# Fitting a minibinder to a YmaF family protein

The surface this binder covers is a patch of strands and loops on a YmaF family protein from Clostridia. Hydrophobic side chains make up much of it, interspersed with polar groups and exposed backbone. The binder, 91 residues long, lays its first two helices across the patch.

Target sequence: MINNTISDFMNSLDDFSDLQDSNCDCRRKKCKPKCFKICECDCEDKCEDKCERQRHVHEFLGSTRLATYVGGVHNHRFAGVTSQAIPYGNSHVHKISVNTDYFSDHFHGICVVTGPAIDVGGGKHVHLVQGFTTVSECHKHSFIFTTLIENPIQ

Starting binder: SDFDEEEFDFEQMAQAMMRVMLQMRADSNTTRGDYRRFMRQFLTALGFDDPRLLRQLTDLVREYLRSSSRRAFFRRFRRFFRFIYRRMLGG

Predicted complex (target, then binder):
């Protein structure tokens, strides 16, 4: 289970939702809000390398655990791509926001933050993801899965 | 009903771990140490930190690297992972 410290960190990130990503310029003395919040750079000569090093996403797929509702016992399937990396301590996390498949006349949302990077060698990594779906039809599902190994954006 | 939610949960976790290990095996440069570090970090992230279990992981990784059948290895790995998980839950 992802601990409460990571959840609290992601809640604090909501405070920069009004910031404009199009204005990020890590080459200048003052970093745009995107670079400060996402890259943890101070817009010195180091900012560009940090932003590029952290720009990547992960594909993921999985199934929820089983749950019971009036329509019976079932689960749901999902797949998607994470957000860009979000700095967290000496590591990073990603945001996941997808809907499950539509099954038995309903679906759920998955809106969670991954755990920190787990090394898999060769400078590559994955993320463990745990949590609960949104509520739909008076129930929710738990899940546990990992992302696939990162595929950096060129 | 004979539904077993705990067995289903073990299957999901085992599949997650094995999916990553399959990707690691596709890279010929992956070392035995890389598998051990991944499995340790993965189990630690799940709350399993028993040093005895981590030592048993070294043997499992050795078996994985020697296995000629991925299906036979997956059965053994899932059995081992279920054993670890139930021991950690049982205290």
């Amino acid at each position: 289970m992802i601990n409460n410290t990571i959840s609290d960190f992601m809640n604090s990130l909501d405070d920069f939702s009004d910031l404009q990503d199009s204005n990020c310029d890590c080459r200048r003395k003052k970093c745009k809000p995107k670079c400060f919040k996402i890259c943890e750079c101070d817009c010195e000569d180091k900012c560009e390398d940090k932003c590029e090093r952290q720009r990547h996403v992960h594909e993921f797929l999985g199934s929820t655990r089983l749950a019971t509702y009036v329509g019976g016992v079932h689960n749901h399937r999902f797949a998607g791509v994470t957000s860009q990396a979000i700095p967290y301590g000496n590591s990073h996390v990603h945001k996941i926001s997808v809907n499950t498949d539509y099954f038995s006349d309903h679906f759920h949302g998955i809106c969670v933050v991954t755990g920190p990077a787990i090394d898999v060698g060769g400078g590559k990594h994955v993320h463990l993801v745990q949590g609960f779906t949104t509520v739909s039809e008076c129930h929710k599902h738990s899940f546990i899965f990992t992302t696939l190994i990162e595929n950096p954006i060129q | 009903s004979d539904f077993d939610e705990e067995e289903f949960d073990f299957e999901q976790m085992a599949q997650a771990m094995m999916r990553v290990m399959l990707q690691m095996r596709a890279d010929s440069n992956t070392t035995r140490g890389d598998y051990r570090r991944f499995m340790r970090q993965f189990l630690t992230a799940l709350g399993f930190d028993d040093p005895r279990l981590l030592r048993q992981l070294t043997d499992l990784v050795r078996e994985y690297l020697r296995s000629s059948s991925r299906r036979a290895f997956f059965r053994r790995f899932r059995r081992f992972f279920r054993f670890i998980y139930r021991r950690m839950l049982g205290g």

All structures and binding changes here are computed from modelled interfaces, not measured. Each mutant is built on and compared with the reference, the best design so far. Mutations are always in the binder.

## 1. p.Phe8His + p.Asp34Glu

Phe8, in helix 1, rests against target Arg65 and Leu66. Asp34, in helix 2, touches target Gly121. Is this pair likely to be harmful to binding?

Prediction: Yes, likely very harmful. The mutant cannot be placed on the target with confidence, so there are no reliable contacts to explain the loss. The starting design remains the reference.

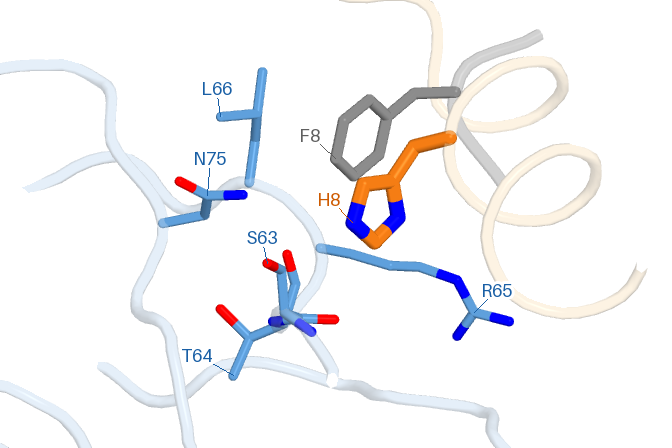
The p.Phe8His site near target Arg65 and Leu66, with the old side chain gray, the new one orange and target residues blue. The close-ups each come from a single predicted structure, whose polar contacts are dashed; the text counts only contacts that most of the models share.

## 2. p.Val20Thr + p.Ala45Gln

Val20, in helix 1, sits against target Val126 and Thr146. Ala45, in helix 2, only grazes target Ile118, Leu128 and Gln130. How would you describe the impact on binding?

Prediction: Strongly positive, most likely. Thr20, shaped much like valine, keeps the Val126 contact and hydrogen-bonds to Thr146. Gln45 lies against Ile118 and reaches the backbone of target Pro116 with a hydrogen bond. Both plausibly help by pairing polar groups while preserving packing, though their shares cannot be separated. This becomes the reference.

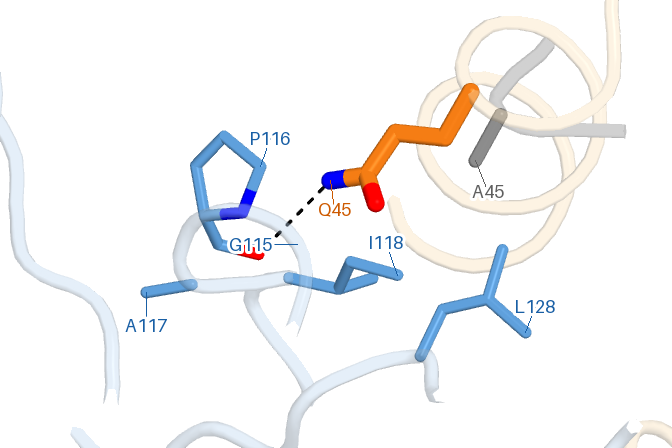
p.Ala45Gln beside target Pro116, Ile118 and Leu128.

## 3. p.Phe8Val + p.Gln45Met

In this reference Phe8 has no lasting target contact, while Gln45 bonds to the Pro116 backbone. Does the pair help or hurt?

Prediction: It hurts. Val8 only brushes target Arg65. Met45 lies against target Pro116, Ile118 and Leu128 but cannot replace the amide's hydrogen bond, which may matter more than added hydrophobic contact. The reference stays.

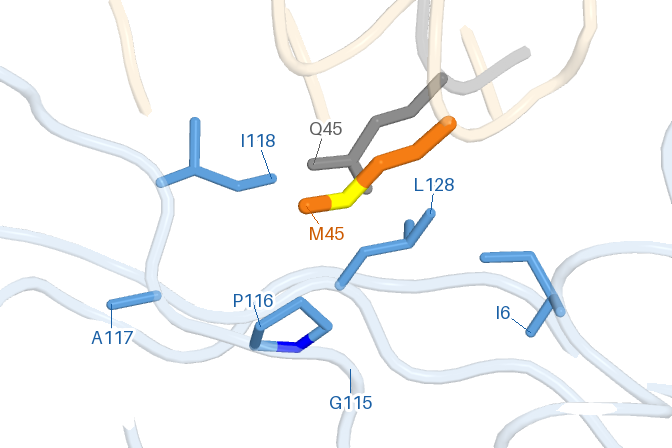
p.Gln45Met among target Pro116, Ile118 and Leu128.

## 4. p.Phe8Glu + p.Phe10Tyr

Neither of these helix 1 phenylalanines holds a steady contact with the target. Is replacing them likely to be harmful to binding?

Prediction: No, likely beneficial. Glu8 settles against target Arg65 and Leu66, and binder Gln12 and Met13 now touch target Ile144. Tyr10 stays off the interface. A flexible polar side chain may suit the Arg65 loop better than a ring, although no salt bridge appears and Tyr10 could contribute indirectly. Both mutations carry forward.

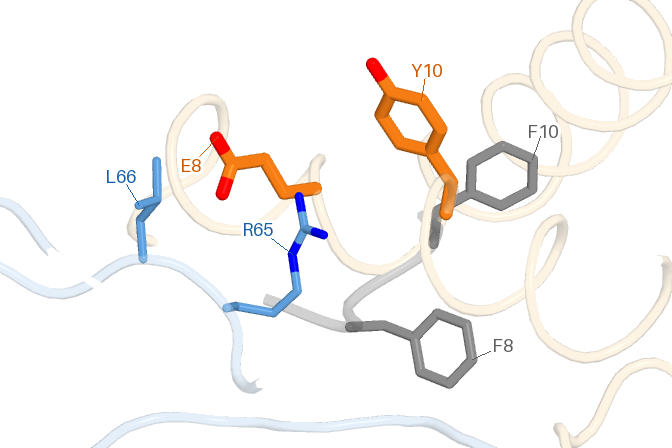
p.Phe8Glu + p.Phe10Tyr with target Arg65 and Leu66, the old binder laid onto the new pose.

## 5. p.Asp9Met + p.Phe83Arg

Asp9, in helix 1, now touches target Ile144. Phe83, in helix 4, is off the interface. What impact would you expect on binding?

Prediction: Positive, most likely. Met9 leans on target Arg65, which also gains a hydrogen bond from binder Gln12. Methionine may suit arginine's hydrocarbon stem. Arg83 makes no steady target contact, but an indirect effect remains possible. This is the new reference.

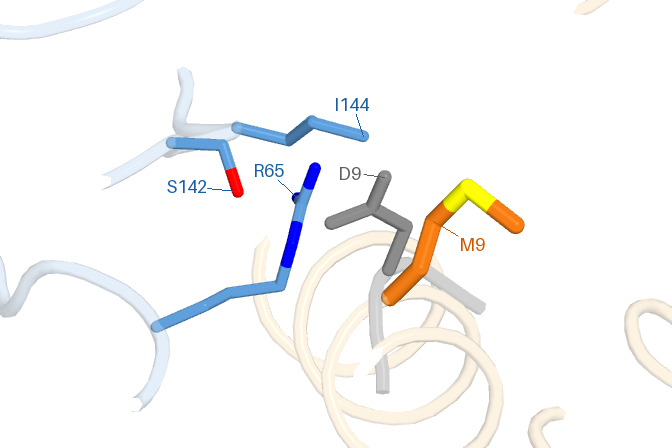
p.Asp9Met near target Arg65, Ser142 and Ile144.

## 6. p.Gln41Met + p.Phe42Ile

In helix 2, Gln41 lies along target Ile118 and Asp119, hydrogen-bonding to both backbone and side chain of Asp119. Phe42 rests on target Thr146. Do the mutations help or hurt?

Prediction: They hurt badly. Met41 keeps the packing but loses the bonds, and Ile42 leaves Thr146 for target Ile118 and Leu128. Binder Gln12 also loses its bond to Arg65. Lost polar pairing and a shorter reach could both contribute. Neither mutation is kept.

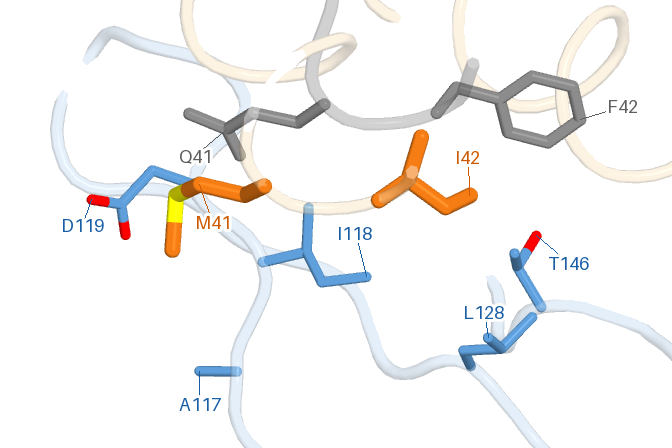
p.Gln41Met + p.Phe42Ile by target Ile118, Asp119, Leu128 and Thr146.

## 7. p.Gln23Glu + p.Ala72Glu

Gln23, in helix 1, touches target Leu148 and Ile149 and bonds to the Ile149 backbone. Ala72, in helix 4, has no steady target contact. Are these likely to harm binding?

Prediction: No, likely neutral. Glu23 reproduces glutamine's contacts, and Glu72 gains none. Position 23 seems to need length and a hydrogen-bonding tip, charged or not. The reference stands.

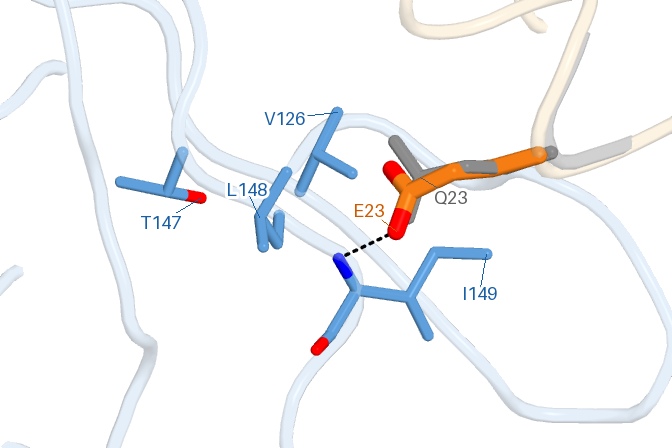
p.Gln23Glu beside target Leu148 and Ile149.

## 8. p.Glu8Phe + p.Arg19Ile

Glu8 lies against target Arg65 and Leu66. Arg19, also in helix 1, bonds to the backbone of target Leu61. How would you describe the effect on binding?

Prediction: Negative, most likely. Phe8 keeps the same neighbours, but Ile19 merely skims target Leu148, and binder Gln12 loses its bond to Arg65. Isoleucine has neither arginine's reach nor its hydrogen-bond donors, a plausible cost, though the returning ring may matter too. Both are dropped.

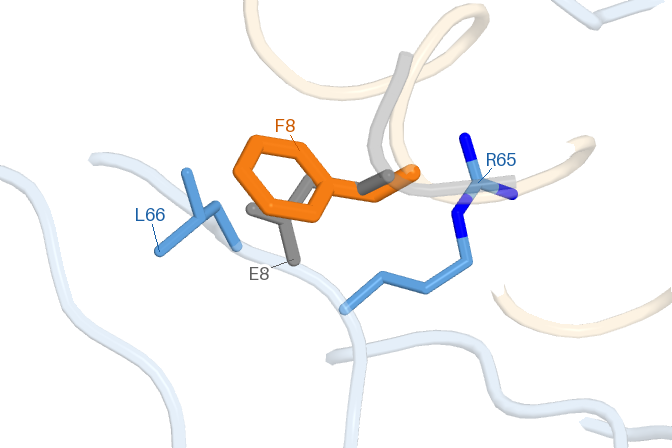
p.Glu8Phe against target Arg65 and Leu66.

## 9. p.Glu8Gln + p.Gln23Glu

Glu8 touches target Arg65 and Leu66, while Gln23 meets target Leu148 and Ile149. Does exchanging acid and amide help or hurt?

Prediction: Neither. Gln8 keeps its packing and adds a bond to the Leu66 backbone, and Glu23 again mimics glutamine. A negative charge at position 8 thus looks dispensable. The reference is unchanged.

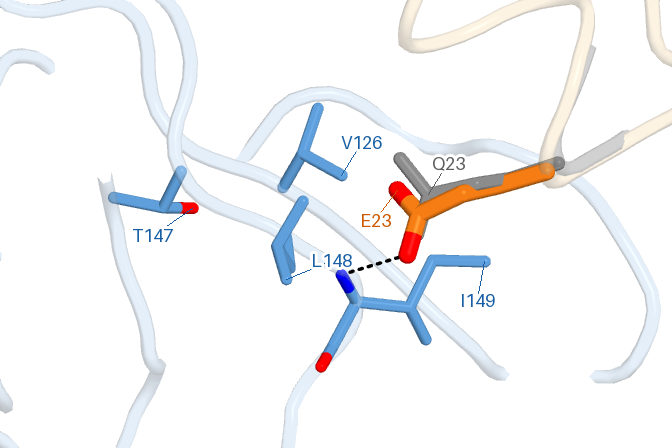
p.Gln23Glu with target Thr147, Leu148 and Ile149.

## 10. p.Gln41Ser + p.Met88Ile

Gln41 bonds to target Asp119 and touches Ile118. Met88, in helix 4, is off the interface. Is this pair likely to be harmful to binding?

Prediction: Yes, likely harmful. Ser41 retains only Ile118, and Ile88 finds no steady partner. Serine is polar but apparently too short to reach Asp119. A new salt bridge between binder Asp27 and target Lys124 does not make up the difference. The reference holds.

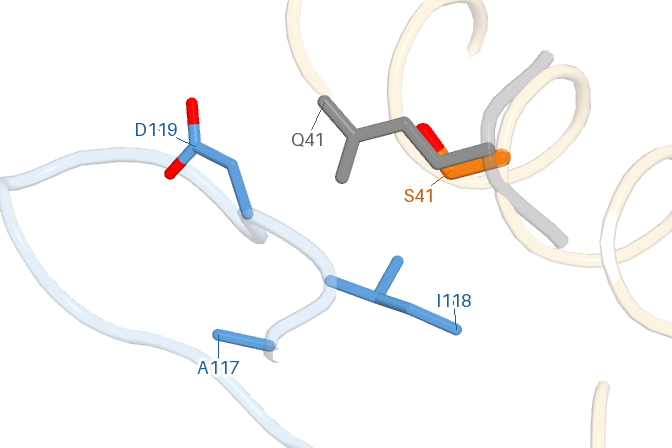
p.Gln41Ser near target Ile118 and Asp119.

## 11. p.Ala16Asp + p.Met24Leu

In helix 1, Ala16 sits against target Phe145 and bonds through its backbone to target Thr146. Met24 touches target Val120. What is the likely impact on binding?

Prediction: Strongly negative. No trustworthy binding pose emerges. Forcing a charge into alanine's small space beside Phe145 is a reasonable suspect, but branched Leu24 cannot be cleared. Both are discarded.

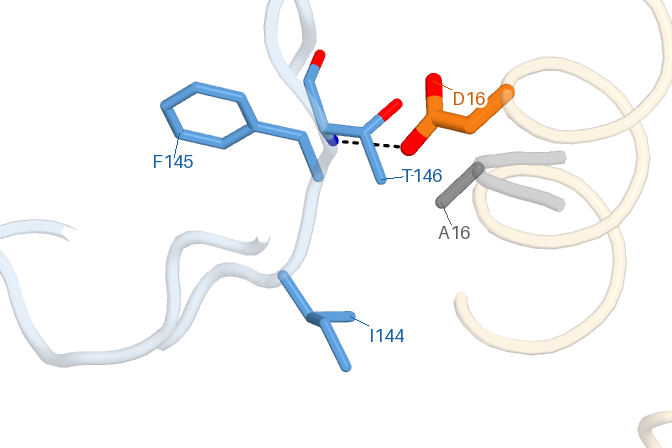
The p.Ala16Asp site by target Ile144, Phe145 and Thr146.

## 12. p.Asp34Glu + p.Gln45Arg

Asp34 touches target Gly121. Gln45 rests on target Ile118 and bonds to the Pro116 backbone. Do longer side chains help or hurt?

Prediction: They hurt a great deal. Glu34 still touches Gly121, and Arg45 bonds to the backbones of target Pro116 and Ala117. Elsewhere, however, binder Gln12, Ala16 and Gln41 lose hydrogen bonds, so the extra bulk may unseat the helices. Glu34 also featured in mutant 1, making it risky to blame arginine alone. The reference stays.

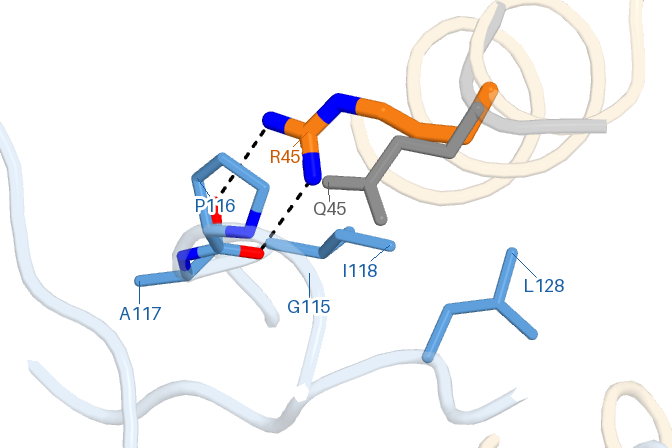
p.Gln45Arg beside target Pro116, Ala117 and Ile118.

## 13. p.Glu8Trp + p.Thr20Val

Glu8 contacts target Arg65 and Leu66. Thr20 touches target Val126 and bonds to Thr146. Are the mutations likely to harm binding?

Prediction: Yes, likely harmful. Trp8 spreads over target Thr64, Arg65, Ser142, Phe143 and Ile144, while binder Gln12 loses its bonds to Arg65 and Ile144. Val20 keeps the packing without the hydroxyl's bond. The large ring may crowd Gln12, and either loss could outweigh the broader contact. Neither is adopted.

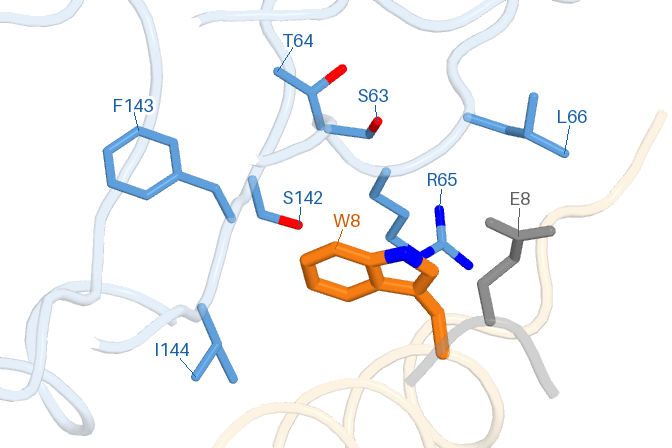
p.Glu8Trp among target Thr64, Arg65, Phe143 and Ile144.

## 14. p.Gln12Ile + p.Gln41Val

Gln12, in helix 1, bonds to target Arg65 and the backbones of Ser63 and Ile144. Gln41 bonds to target Asp119. How would you describe the impact on binding?

Prediction: Negative, most likely. Ile12 still touches Arg65 and Ile144, and Val41 touches target Ile118, but neither side chain can hydrogen-bond. That probably costs more than a new salt bridge from binder Glu8 to Arg65 returns. Both glutamines stay.

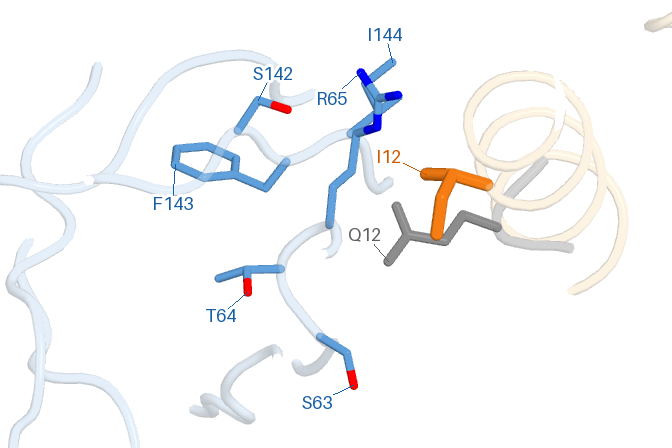
p.Gln12Ile near target Ser63, Arg65 and Ile144.

## 15. p.Gln45Gly + p.Leu46Val

Gln45 engages target Pro116, Ile118 and Gln130, and neighbouring Leu46 rests on target Leu128. Does trimming them help or hurt?

Prediction: It hurts. Val46 still reaches Leu128, but Gly45 keeps only its backbone bond to Gln130. Besides the missing side-chain contacts, glycine and valine both favor helices less, which may loosen helix 2. The reference holds.

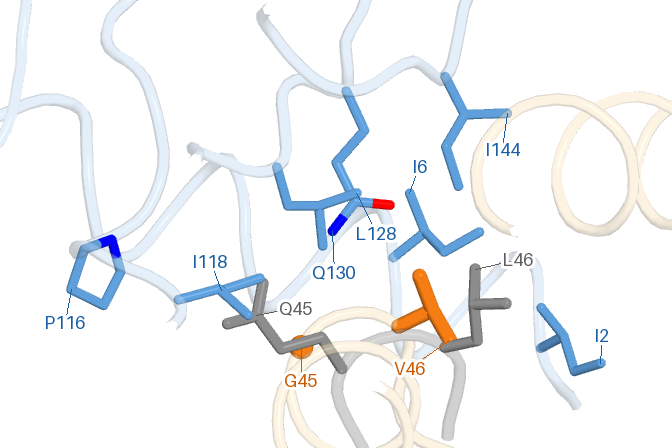
p.Gln45Gly + p.Leu46Val by target Pro116, Ile118, Leu128 and Gln130.

## 16. p.Glu8Lys + p.Gln41Met

Glu8 lies on target Arg65 and Leu66, and Gln41 on target Ile118 and Asp119. Is this pair likely to be harmful to binding?

Prediction: Yes, likely harmful. Both replacements keep those neighbours, but Met41 forfeits the Asp119 bonds and Lys8 brings positive charge next to Arg65, either of which could be responsible. The drop is smaller than in mutant 6, hinting that Ile42 added to that loss. Neither mutation is kept.

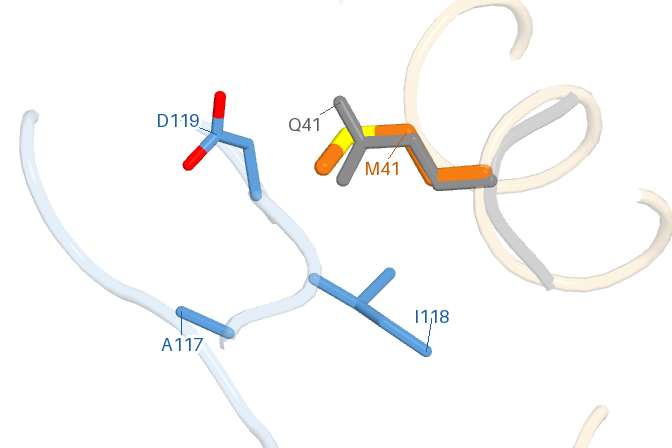
p.Gln41Met alongside target Ile118 and Asp119.

## 17. p.Phe42Leu + p.Ser67Thr

Phe42 rests on target Thr146. Ser67, in a binder loop, has no steady target contact. What impact would you expect on binding?

Prediction: Strongly negative, most likely. Leu42 trades Thr146 for target Leu128, binder Gln12 loses its bond to Arg65, and Thr67 stays off the interface. Together with mutant 6, this suggests that smaller aliphatic side chains cannot stand in for the ring, though neither mutant changes it alone. The reference stays.

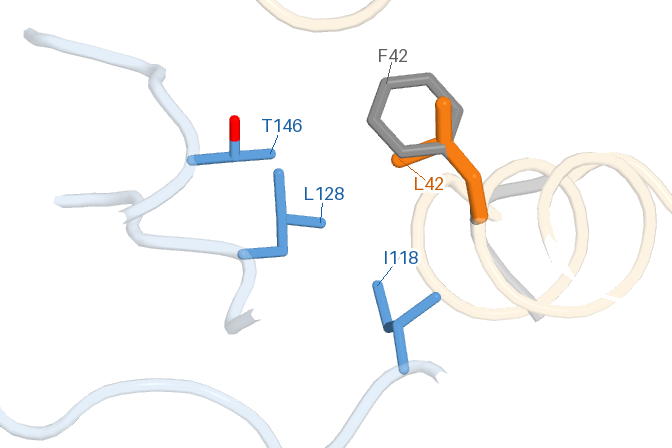
p.Phe42Leu among target Ile118, Leu128 and Thr146.

## The best design

Mutant 5 is the overall best, with a confidently modelled interface and far better predicted binding than the start. It carries p.Phe8Glu + p.Asp9Met + p.Phe10Tyr + p.Val20Thr + p.Ala45Gln + p.Phe83Arg.

Final binder: SDFDEEEEMYEQMAQAMMRTMLQMRADSNTTRGDYRRFMRQFLTQLGFDDPRLLRQLTDLVREYLRSSSRRAFFRRFRRFFRRIYRRMLGG

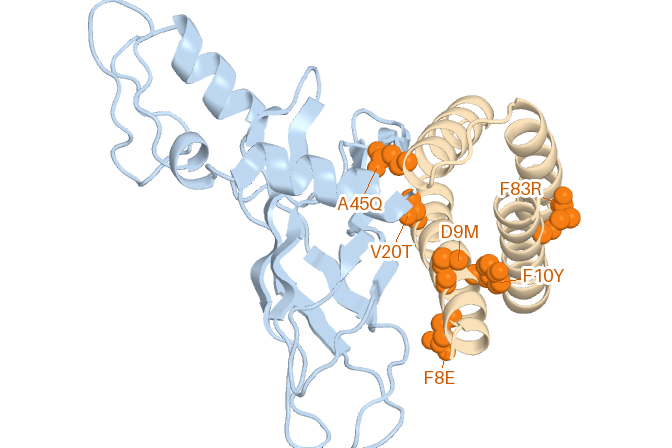
The whole final complex, target pale blue and binder pale orange, with side chains that differ from the start as orange spheres.

## What this target wants

The predictions favor side chains that pack and hydrogen-bond at once, although paired mutations leave individual credit uncertain.

On binder helix 1, that means Gln12 linking target Ser63, Arg65 and Ile144, Arg19 reaching the Leu61 backbone, and Thr20 pairing with Thr146. Positions 8 and 23 accept glutamate or glutamine. Met9 appears to suit target Arg65, and small Ala16 fits against Phe145.

On helix 2, the predictions favor glutamine at 41 for target Asp119, glutamine at 45 for the Pro116 backbone, and phenylalanine at 42 against Thr146. Binder Met24 and Leu46 supply hydrophobic contact with target Val120 and Leu128.

The modelled results argue against replacing those hydrogen-bonding residues with hydrophobic or short ones, or shrinking Phe42. Aromatic or positive residues at 8, aspartate at 16, glutamate at 34 and arginine at 45 also warrant caution. Despite this surface's hydrophobic character, extra contact is not predicted to repay the hydrogen bonds it displaces.